# Reading a minibinder interface on a MerR-like protein

The target is a MerR-like DNA binding protein from Longibaculum muris, and the sequence used here may represent only one domain of it.

Target sequence: MKKQDITICLTDAGCQLDMIQQFLEKEDQDERLILLKKQKCCLLEKLHMIQKQIDCLDYFIYTLKKENQE

The binder is a 91-residue minibinder, beginning from this sequence: MKEEILKLLRELKEALEEVNKELGGNSSVEHYIQRAERAIAYIEGGDKENALRIIKETLKTYVGHPKVEEADEELRERAERLMRRIIEKLS

The predicted pose of the binder on its target:
Amino acid sequence: MKKQDITICLTDAGCQLDMIQQFLEKEDQDERLILLKKQKCCLLEKLHMIQKQIDCLDYFIYTLKKENQE
Amino acid sequence: MKEEILKLLRELKEALEEVNKELGGNSSVEHYIQRAERAIAYIEGGDKENALRIIKETLKTYVGHPKVEEADEELRERAERLMRRIIEKLS
């Protein structure tokens, strides 16, 4: 995978520049996987925060619909 | 069938609590526990569709979660099997 292609993919994954530079500098597969797993954990935390908010709204909408249906 | 699904959901909640305890507390697993509780509420209210959606979404991010993969394989896989069985019964 070319260096430019790696930079594009990691930018699309939301990685900051310093993480992308660390990934490009490391050639060991295990060290590279650690960086990718760290980014995935960060994104999952953001996803779960938003999901929790949507879950609250979904349940509120559900209860409002139940109230109107008697 | 409703009571069978509720039993599986309660077992799922317990399995996720065991994973969470082993990990020393993890915000993602705590979120999955809360989603299992919400699925129970949906089933009690007769809303199989929302219960199914929540469990499918939970499984998608649970499998391959880097912190969940650090947990004991038996504990981790038990929660996964429960989620898959619930999905099968609600589908």
């Amino acid at each position: 995978m070319k260096k430019q292609d790696i930079t594009i993919c990691l930018t699309d994954a939301g990685c900051q520049l310093d993480m992308i530079q660390q990934f490009l500098e490391k050639e060991d597969q295990d060290e590279r996987l650690i960086l990718l797993k760290k980014q995935k954990c960060c994104l999952l935390e953001k996803l779960h925060m938003i999901q929790k908010q949507i879950d609250c709204l979904d349940y509120f909408i559900y209860t409002l619909k139940k109230e109107n249906q008697e | 069938m409703k009571e069978e699904i509720l039993k599986l959901l309660r077992e799922l909640k317990e399995a996720l609590e065991e994973v969470n305890k082993e990990l020393g507390g993890n915000s993602s697993v705590e979120h999955y526990i809360q989603r299992a509780e919400r699925a129970i509420a949906y089933i009690e209210g007769g809303d199989k569709e929302n219960a199914l959606r929540i469990i499918k979404e939970t499984l998608k991010t649970y499998v391959g979660h880097p912190k969940v993969e650090e947990a004991d394989e038996e504990l981790r896989e038990r929660a996964e099997r429960l989620m898959r069985r619930i999905i099968e019964k609600l589908s």

The site is a helical stretch of the target running from Lys37 to Lys66. Cys41 and Leu44 lie toward one end, His48, Gln51, Lys52 and Asp55 occupy the middle, and the rings of Tyr59 and Tyr62 lie toward the other end.

Every structure and every change in binding described here is computed from modelled interfaces, and none is measured. Each step makes a substitution in the working design, meaning the best binder so far, and is judged against it.

## The middle of the site and the Cys41 end

What is the expected effect of R35H on binding?

Prediction: binding is expected to diminish sharply. The binder's Arg35, on helix 2, forms a salt bridge with the target's Asp55. With histidine there, the complex cannot be modelled with confidence. Histidine is shorter and mostly uncharged at neutral pH, so it is probably a poor partner for that carboxylate. Arg35 stays.

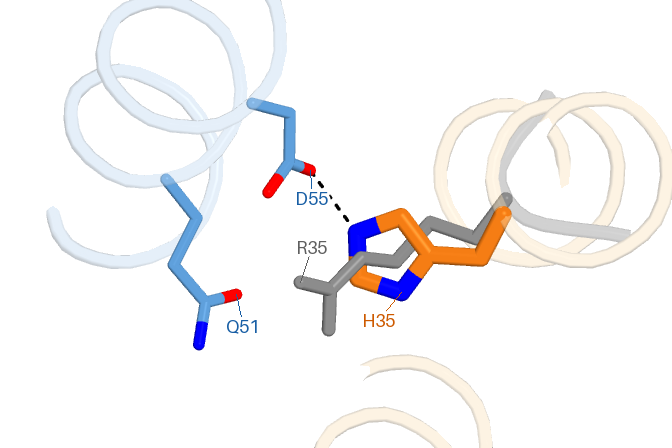
R35H is shown near the target's Gln51 and Asp55, with the old side chain in gray, the new one in orange and target residues in blue. Here and below, any dashes link polar atoms that lie close in one sampled model; only those that persist from model to model count as bonds in the text.

If we introduce P66H, should we expect the binder to improve?

Prediction: no, expect a steep decline. Pro66, on the binder's helix 4, rests against the target's Lys37, Lys40 and Cys41. The histidine variant has no reliable placement on the target. Proline offers a compact nonpolar ring and also restricts the backbone, and losing either property could be responsible. The substitution is dropped.

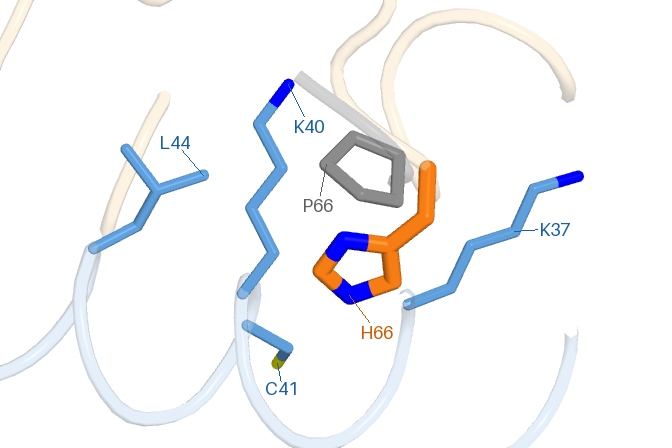
P66H is shown with the target's Lys37, Lys40, Cys41 and Leu44.

Does S27R make a stronger binder, a weaker one, or neither?

Prediction: essentially no change. Ser27, on binder helix 2, only grazes the target's Glu45. An arginine might seem a natural partner for that acid, but it settles into no lasting contact. Elsewhere, the backbone of the binder's Gly45 gains a hydrogen bond to the target's Tyr62, without a net benefit. The working design keeps Ser27.

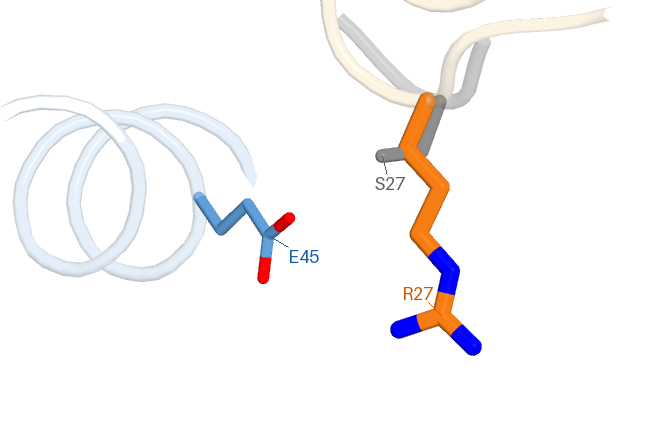
S27R is shown beside the target's Glu45.

How is R38F expected to affect binding?

Prediction: no real effect is expected. Arg38, on binder helix 2, hydrogen bonds to the backbone of the target's Asp55 and lies against Tyr59. Phenylalanine gives up the bond but packs against Asp55, Cys56 and Tyr59. The binder's His31 also trades its hydrogen bond with Gln51 for bonds with His48 and Asp55, and its Ser28 packs against His48. These gains and losses appear to balance, and Arg38 is retained.

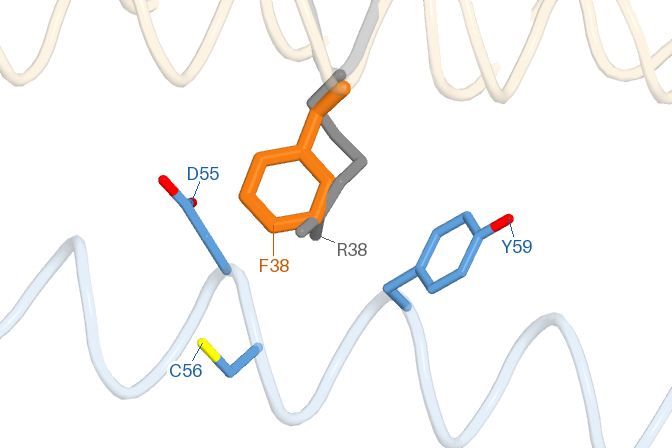
R38F is shown with the target's Asp55, Cys56 and Tyr59.

Should we expect H31F to improve the binder?

Prediction: yes, improvement is expected. His31, on binder helix 2, sits against the target's His48, Gln51 and Lys52 and hydrogen bonds to Gln51. Phenylalanine keeps the same neighbors without the bond. The gain comes even though the binder's Glu57 now lies near the similarly charged Asp55 of the target.

Polar side chains have nonpolar surfaces too, such as the face of a histidine ring or the carbon chain of a lysine. A hydrophobic ring probably covers these more favorably than histidine does. H31F joins the working design.

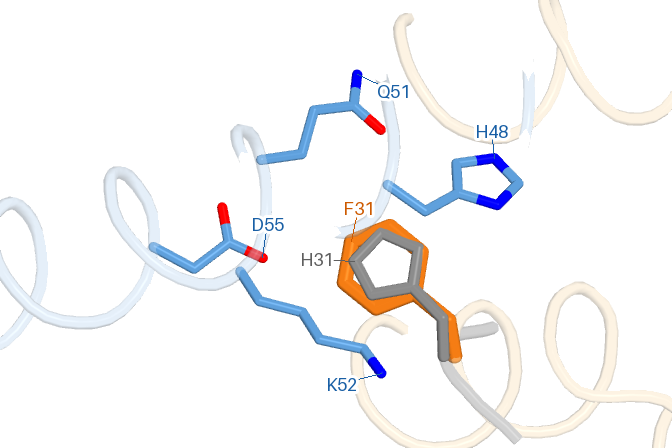
H31F is shown among the target's His48, Gln51, Lys52 and Asp55.

Where does R35K belong: stronger binder, weaker binder, or no change?

Prediction: a much weaker binder. Lysine preserves the salt bridge to the target's Asp55, and the binder's Thr61 even gains a hydrogen bond to His48, so the contacts do not explain the loss. Taken with the histidine result, it suggests that arginine's reach and broad, flat guanidinium group matter in addition to its charge. Arg35 remains.

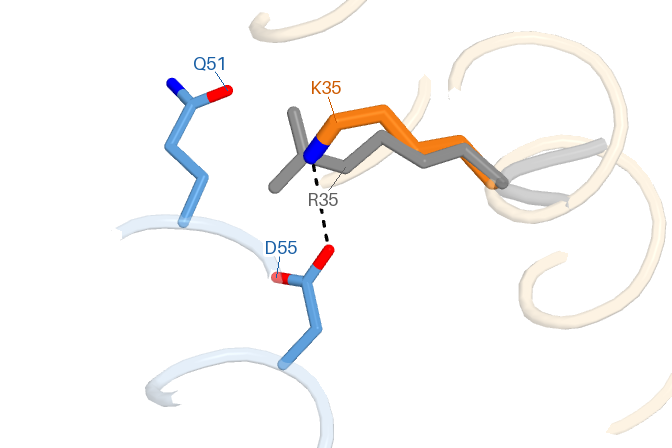
R35K is shown near the target's Gln51 and Asp55.

## The target's tyrosines, His48 and Cys41

What should Y42L do to binding?

Prediction: it is expected to diminish binding greatly. Tyr42, on binder helix 2, packs against the target's Tyr59 and Tyr62, whereas leucine holds no stable contact. The loss spreads: the binder's Arg38 lets go of the Asp55 backbone and Tyr59, and its Asp47 leaves Tyr62. Tyr42 seems to help seat this whole region, and it is kept.

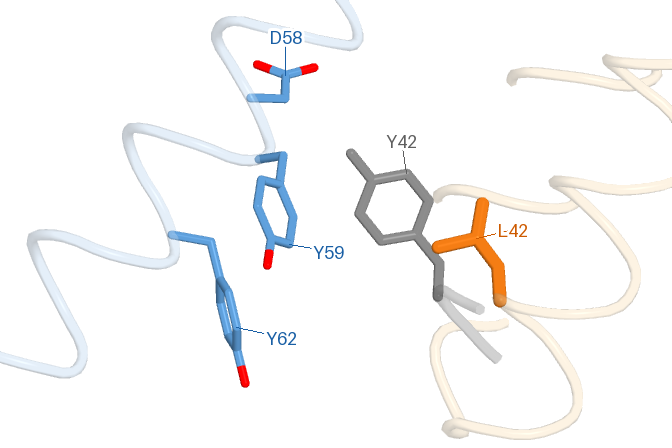
Y42L is shown with the target's Asp58, Tyr59 and Tyr62.

Would Y32V give us a better binder?

Prediction: no, expect a large decline. The binder's Tyr32, on helix 2, both packs against the target's His48 and hydrogen bonds to it. Valine makes no persistent contact with the target. It lacks a hydroxyl and is probably too short to reach the histidine, so the working design keeps its tyrosine.

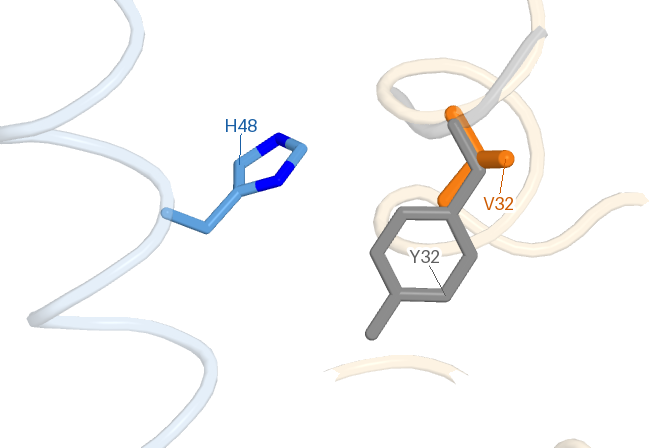
Y32V is shown beside the target's His48.

Is the R38S variant stronger, weaker, or unchanged?

Prediction: far weaker. Serine retains neither arginine's hydrogen bond to the target's Asp55 backbone nor its packing against Tyr59. The binder's Tyr42 also loses Tyr59 and Tyr62, and its Asp47 loses Tyr62. Since phenylalanine is tolerated here in the starting design, the likely problem is too little side chain to fill the space. Serine is set aside.

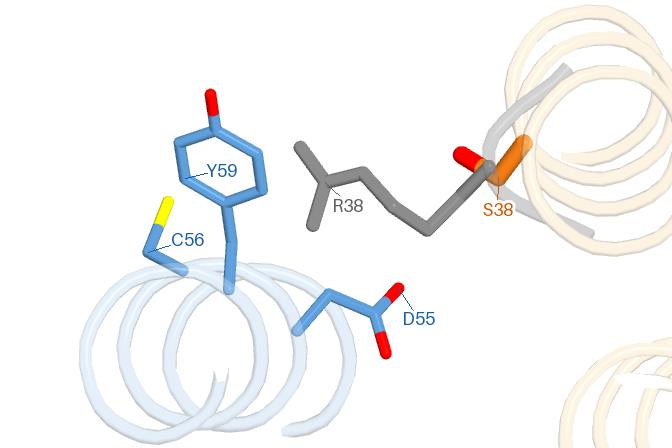
R38S is shown with the target's Asp55, Cys56 and Tyr59.

What effect on binding do we expect from P66A?

Prediction: binding is expected to fall substantially. In place of a proline packed against the target's Lys37, Lys40 and Cys41, alanine leaves the modelled complex uncertain. A small replacement thus fares poorly, as the larger histidine does. This points to proline's particular shape or backbone constraint, though neither variant gives a dependable structure to check. Pro66 stays.

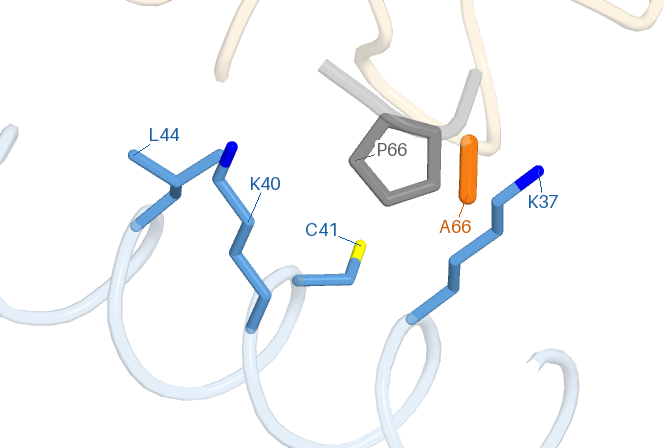
P66A is shown with the target's Lys37, Lys40, Cys41 and Leu44.

If we introduce R38W, is an improvement likely?

Prediction: no, expect a major decline. Tryptophan packs against the target's Asp55 and Tyr59, but lacks arginine's backbone hydrogen bond and phenylalanine's contact with Cys56. Its larger double ring may fit this space poorly. The contacts only partly account for so large a drop, and the phenylalanine comparison predates H31F. Arg38 is kept.

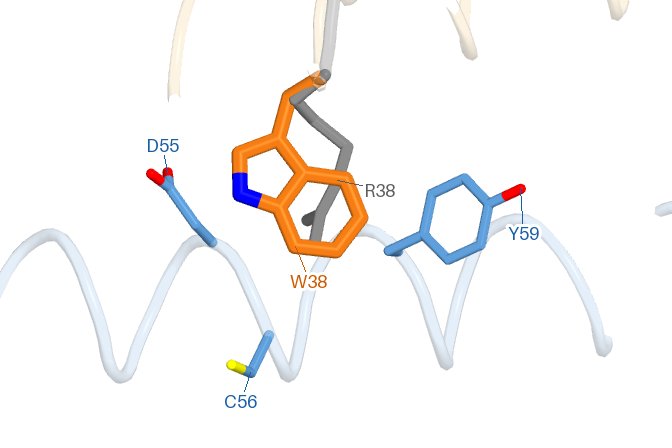
R38W is shown with the target's Asp55, Cys56 and Tyr59.

Should Y42F be classed as stronger, weaker, or no different?

Prediction: a much weaker binder. Only a hydroxyl is removed, yet Phe42 fails to hold the target's Tyr59 and Tyr62. The binder's Arg38 shifts its packing from Tyr59 to Asp55, and its Asp47 loses Tyr62. The binder's Glu57 no longer sits near Asp55, but that does not compensate.

The hydroxyl may help position the ring, although Tyr42 shows no hydrogen bond to the target that would explain this. The tyrosine remains.

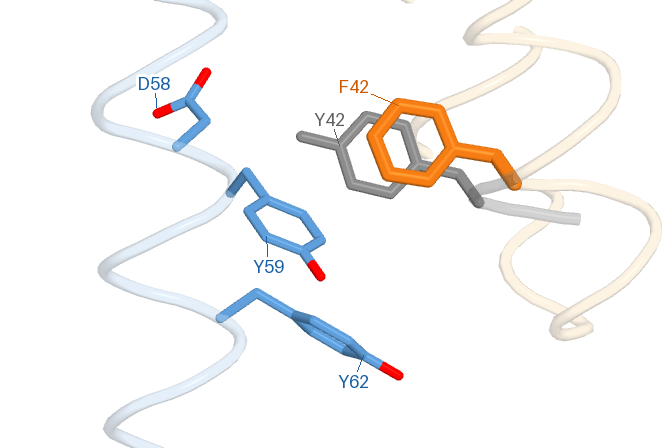
Y42F is shown with the target's Asp58, Tyr59 and Tyr62.

And what is the expected effect of Y42V?

Prediction: binding is expected to diminish severely. With valine replacing the ring that lies against the target's Tyr59 and Tyr62, no trustworthy arrangement of the complex emerges. Together with leucine and phenylalanine, this suggests that hydrophobicity alone cannot stand in for the whole tyrosine side chain. The working design is unchanged.

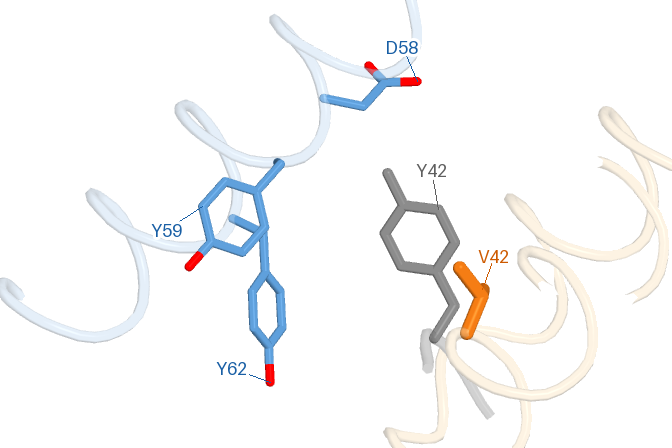
Y42V is shown with the target's Asp58, Tyr59 and Tyr62.

## Around the target's Tyr62

Can we expect D47A to improve the binder?

Prediction: yes, an improvement is expected. Asp47, in the loop between binder helices 2 and 3, packs against the target's Tyr62, and alanine does the same. As the contact is unchanged, the explanation may lie in its chemistry. A carboxylate pays a price for shedding water beside an aromatic ring, while a methyl group sits there comfortably. D47A is carried forward alongside H31F.

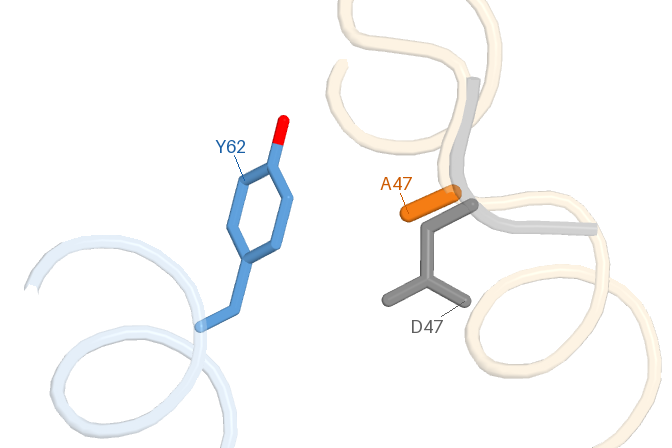
D47A is shown beside the target's Tyr62.

Does N50F count as a stronger binder, a weaker binder, or no change?

Prediction: a weaker binder. Asn50, on binder helix 3, just brushes the target's Tyr62. Phenylalanine reaches Asp58 as well, but touches both only lightly. The ring probably adds hydrophobic bulk near an acid without finding a surface to cover. Asn50 is retained.

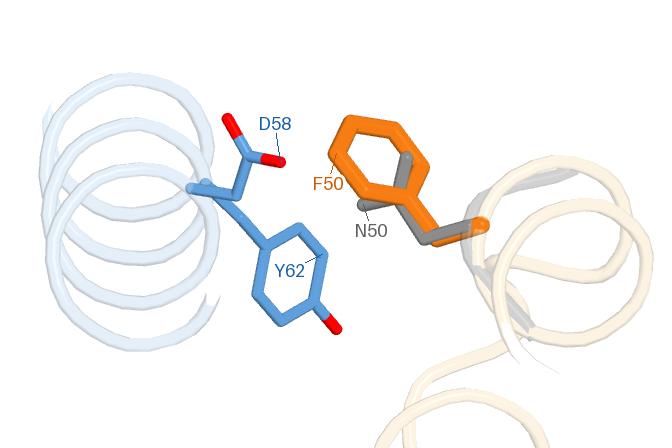
N50F is shown near the target's Asp58 and Tyr62.

How should G45K affect binding?

Prediction: it is expected to diminish binding. In the working design, Gly45 on binder helix 2 hydrogen bonds through its backbone to the target's Tyr62. Lysine instead packs against Tyr59 and Tyr62 and makes a backbone hydrogen bond to the target's Lys66. The added contacts do not explain the decline, but glycine may allow a backbone shape near the helix end that lysine strains. Gly45 stays.

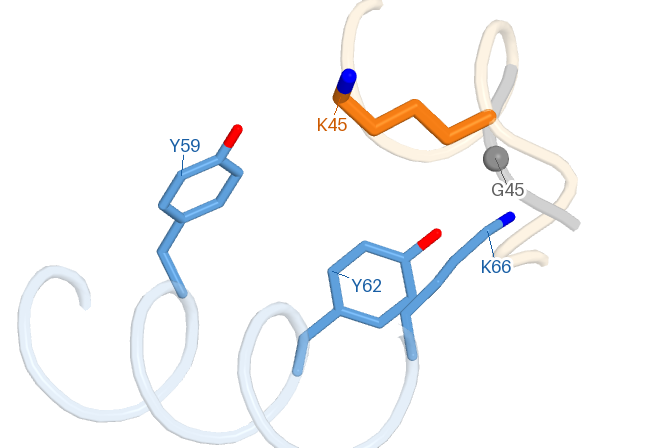
G45K is shown with the target's Tyr59, Tyr62 and Lys66.

If we introduce A47M, should the binder improve?

Prediction: no, expect a sharp decline. Methionine packs against the target's Tyr62 just as alanine does, but its neighbors are disturbed. The binder's Arg38 loses its hydrogen bond to the Asp55 backbone and now only packs against that residue, and both Arg38 and Tyr42 lose Tyr59. The longer side chain plausibly pushes this region out of position, so Ala47 is kept.

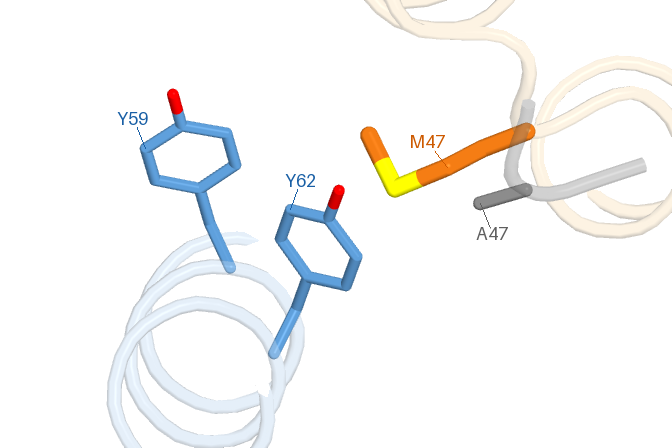
A47M is shown with the target's Tyr59 and Tyr62.

## The whole interface

The best design is H31F+D47A. It is predicted to bind far better than the starting design, and its interface is modelled with confidence.

Final sequence: MKEEILKLLRELKEALEEVNKELGGNSSVEFYIQRAERAIAYIEGGAKENALRIIKETLKTYVGHPKVEEADEELRERAERLMRRIIEKLS

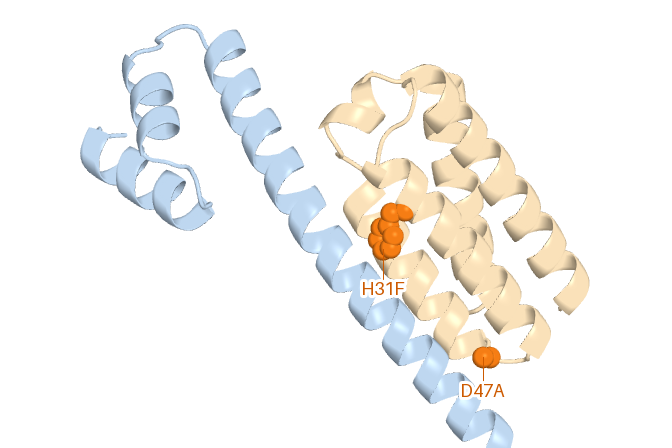
The final complex is shown with the target in pale blue, the binder in pale orange and the side chains that differ from the start as orange spheres.

Along the middle of the target, the predictions favor a hydrophobic ring at binder position 31, a tyrosine at 32 to engage His48, and an arginine at 35 to pair with Asp55. At the Cys41 end, they favor proline at 66.

Against the target's Tyr59 and Tyr62, they favor tyrosine at binder position 42, glycine at 45 and a small, uncharged residue at 47. Position 38 appears to need a side chain that fills the space beside Tyr59, as arginine does and as phenylalanine does in the starting design.

The predictions argue against serine or tryptophan at 38, extra bulk at 45, 47 or 50, and even conservative replacements of Arg35 or Tyr42. The substitutions they favor each put a nonpolar group of modest size where a polar one already touches the target.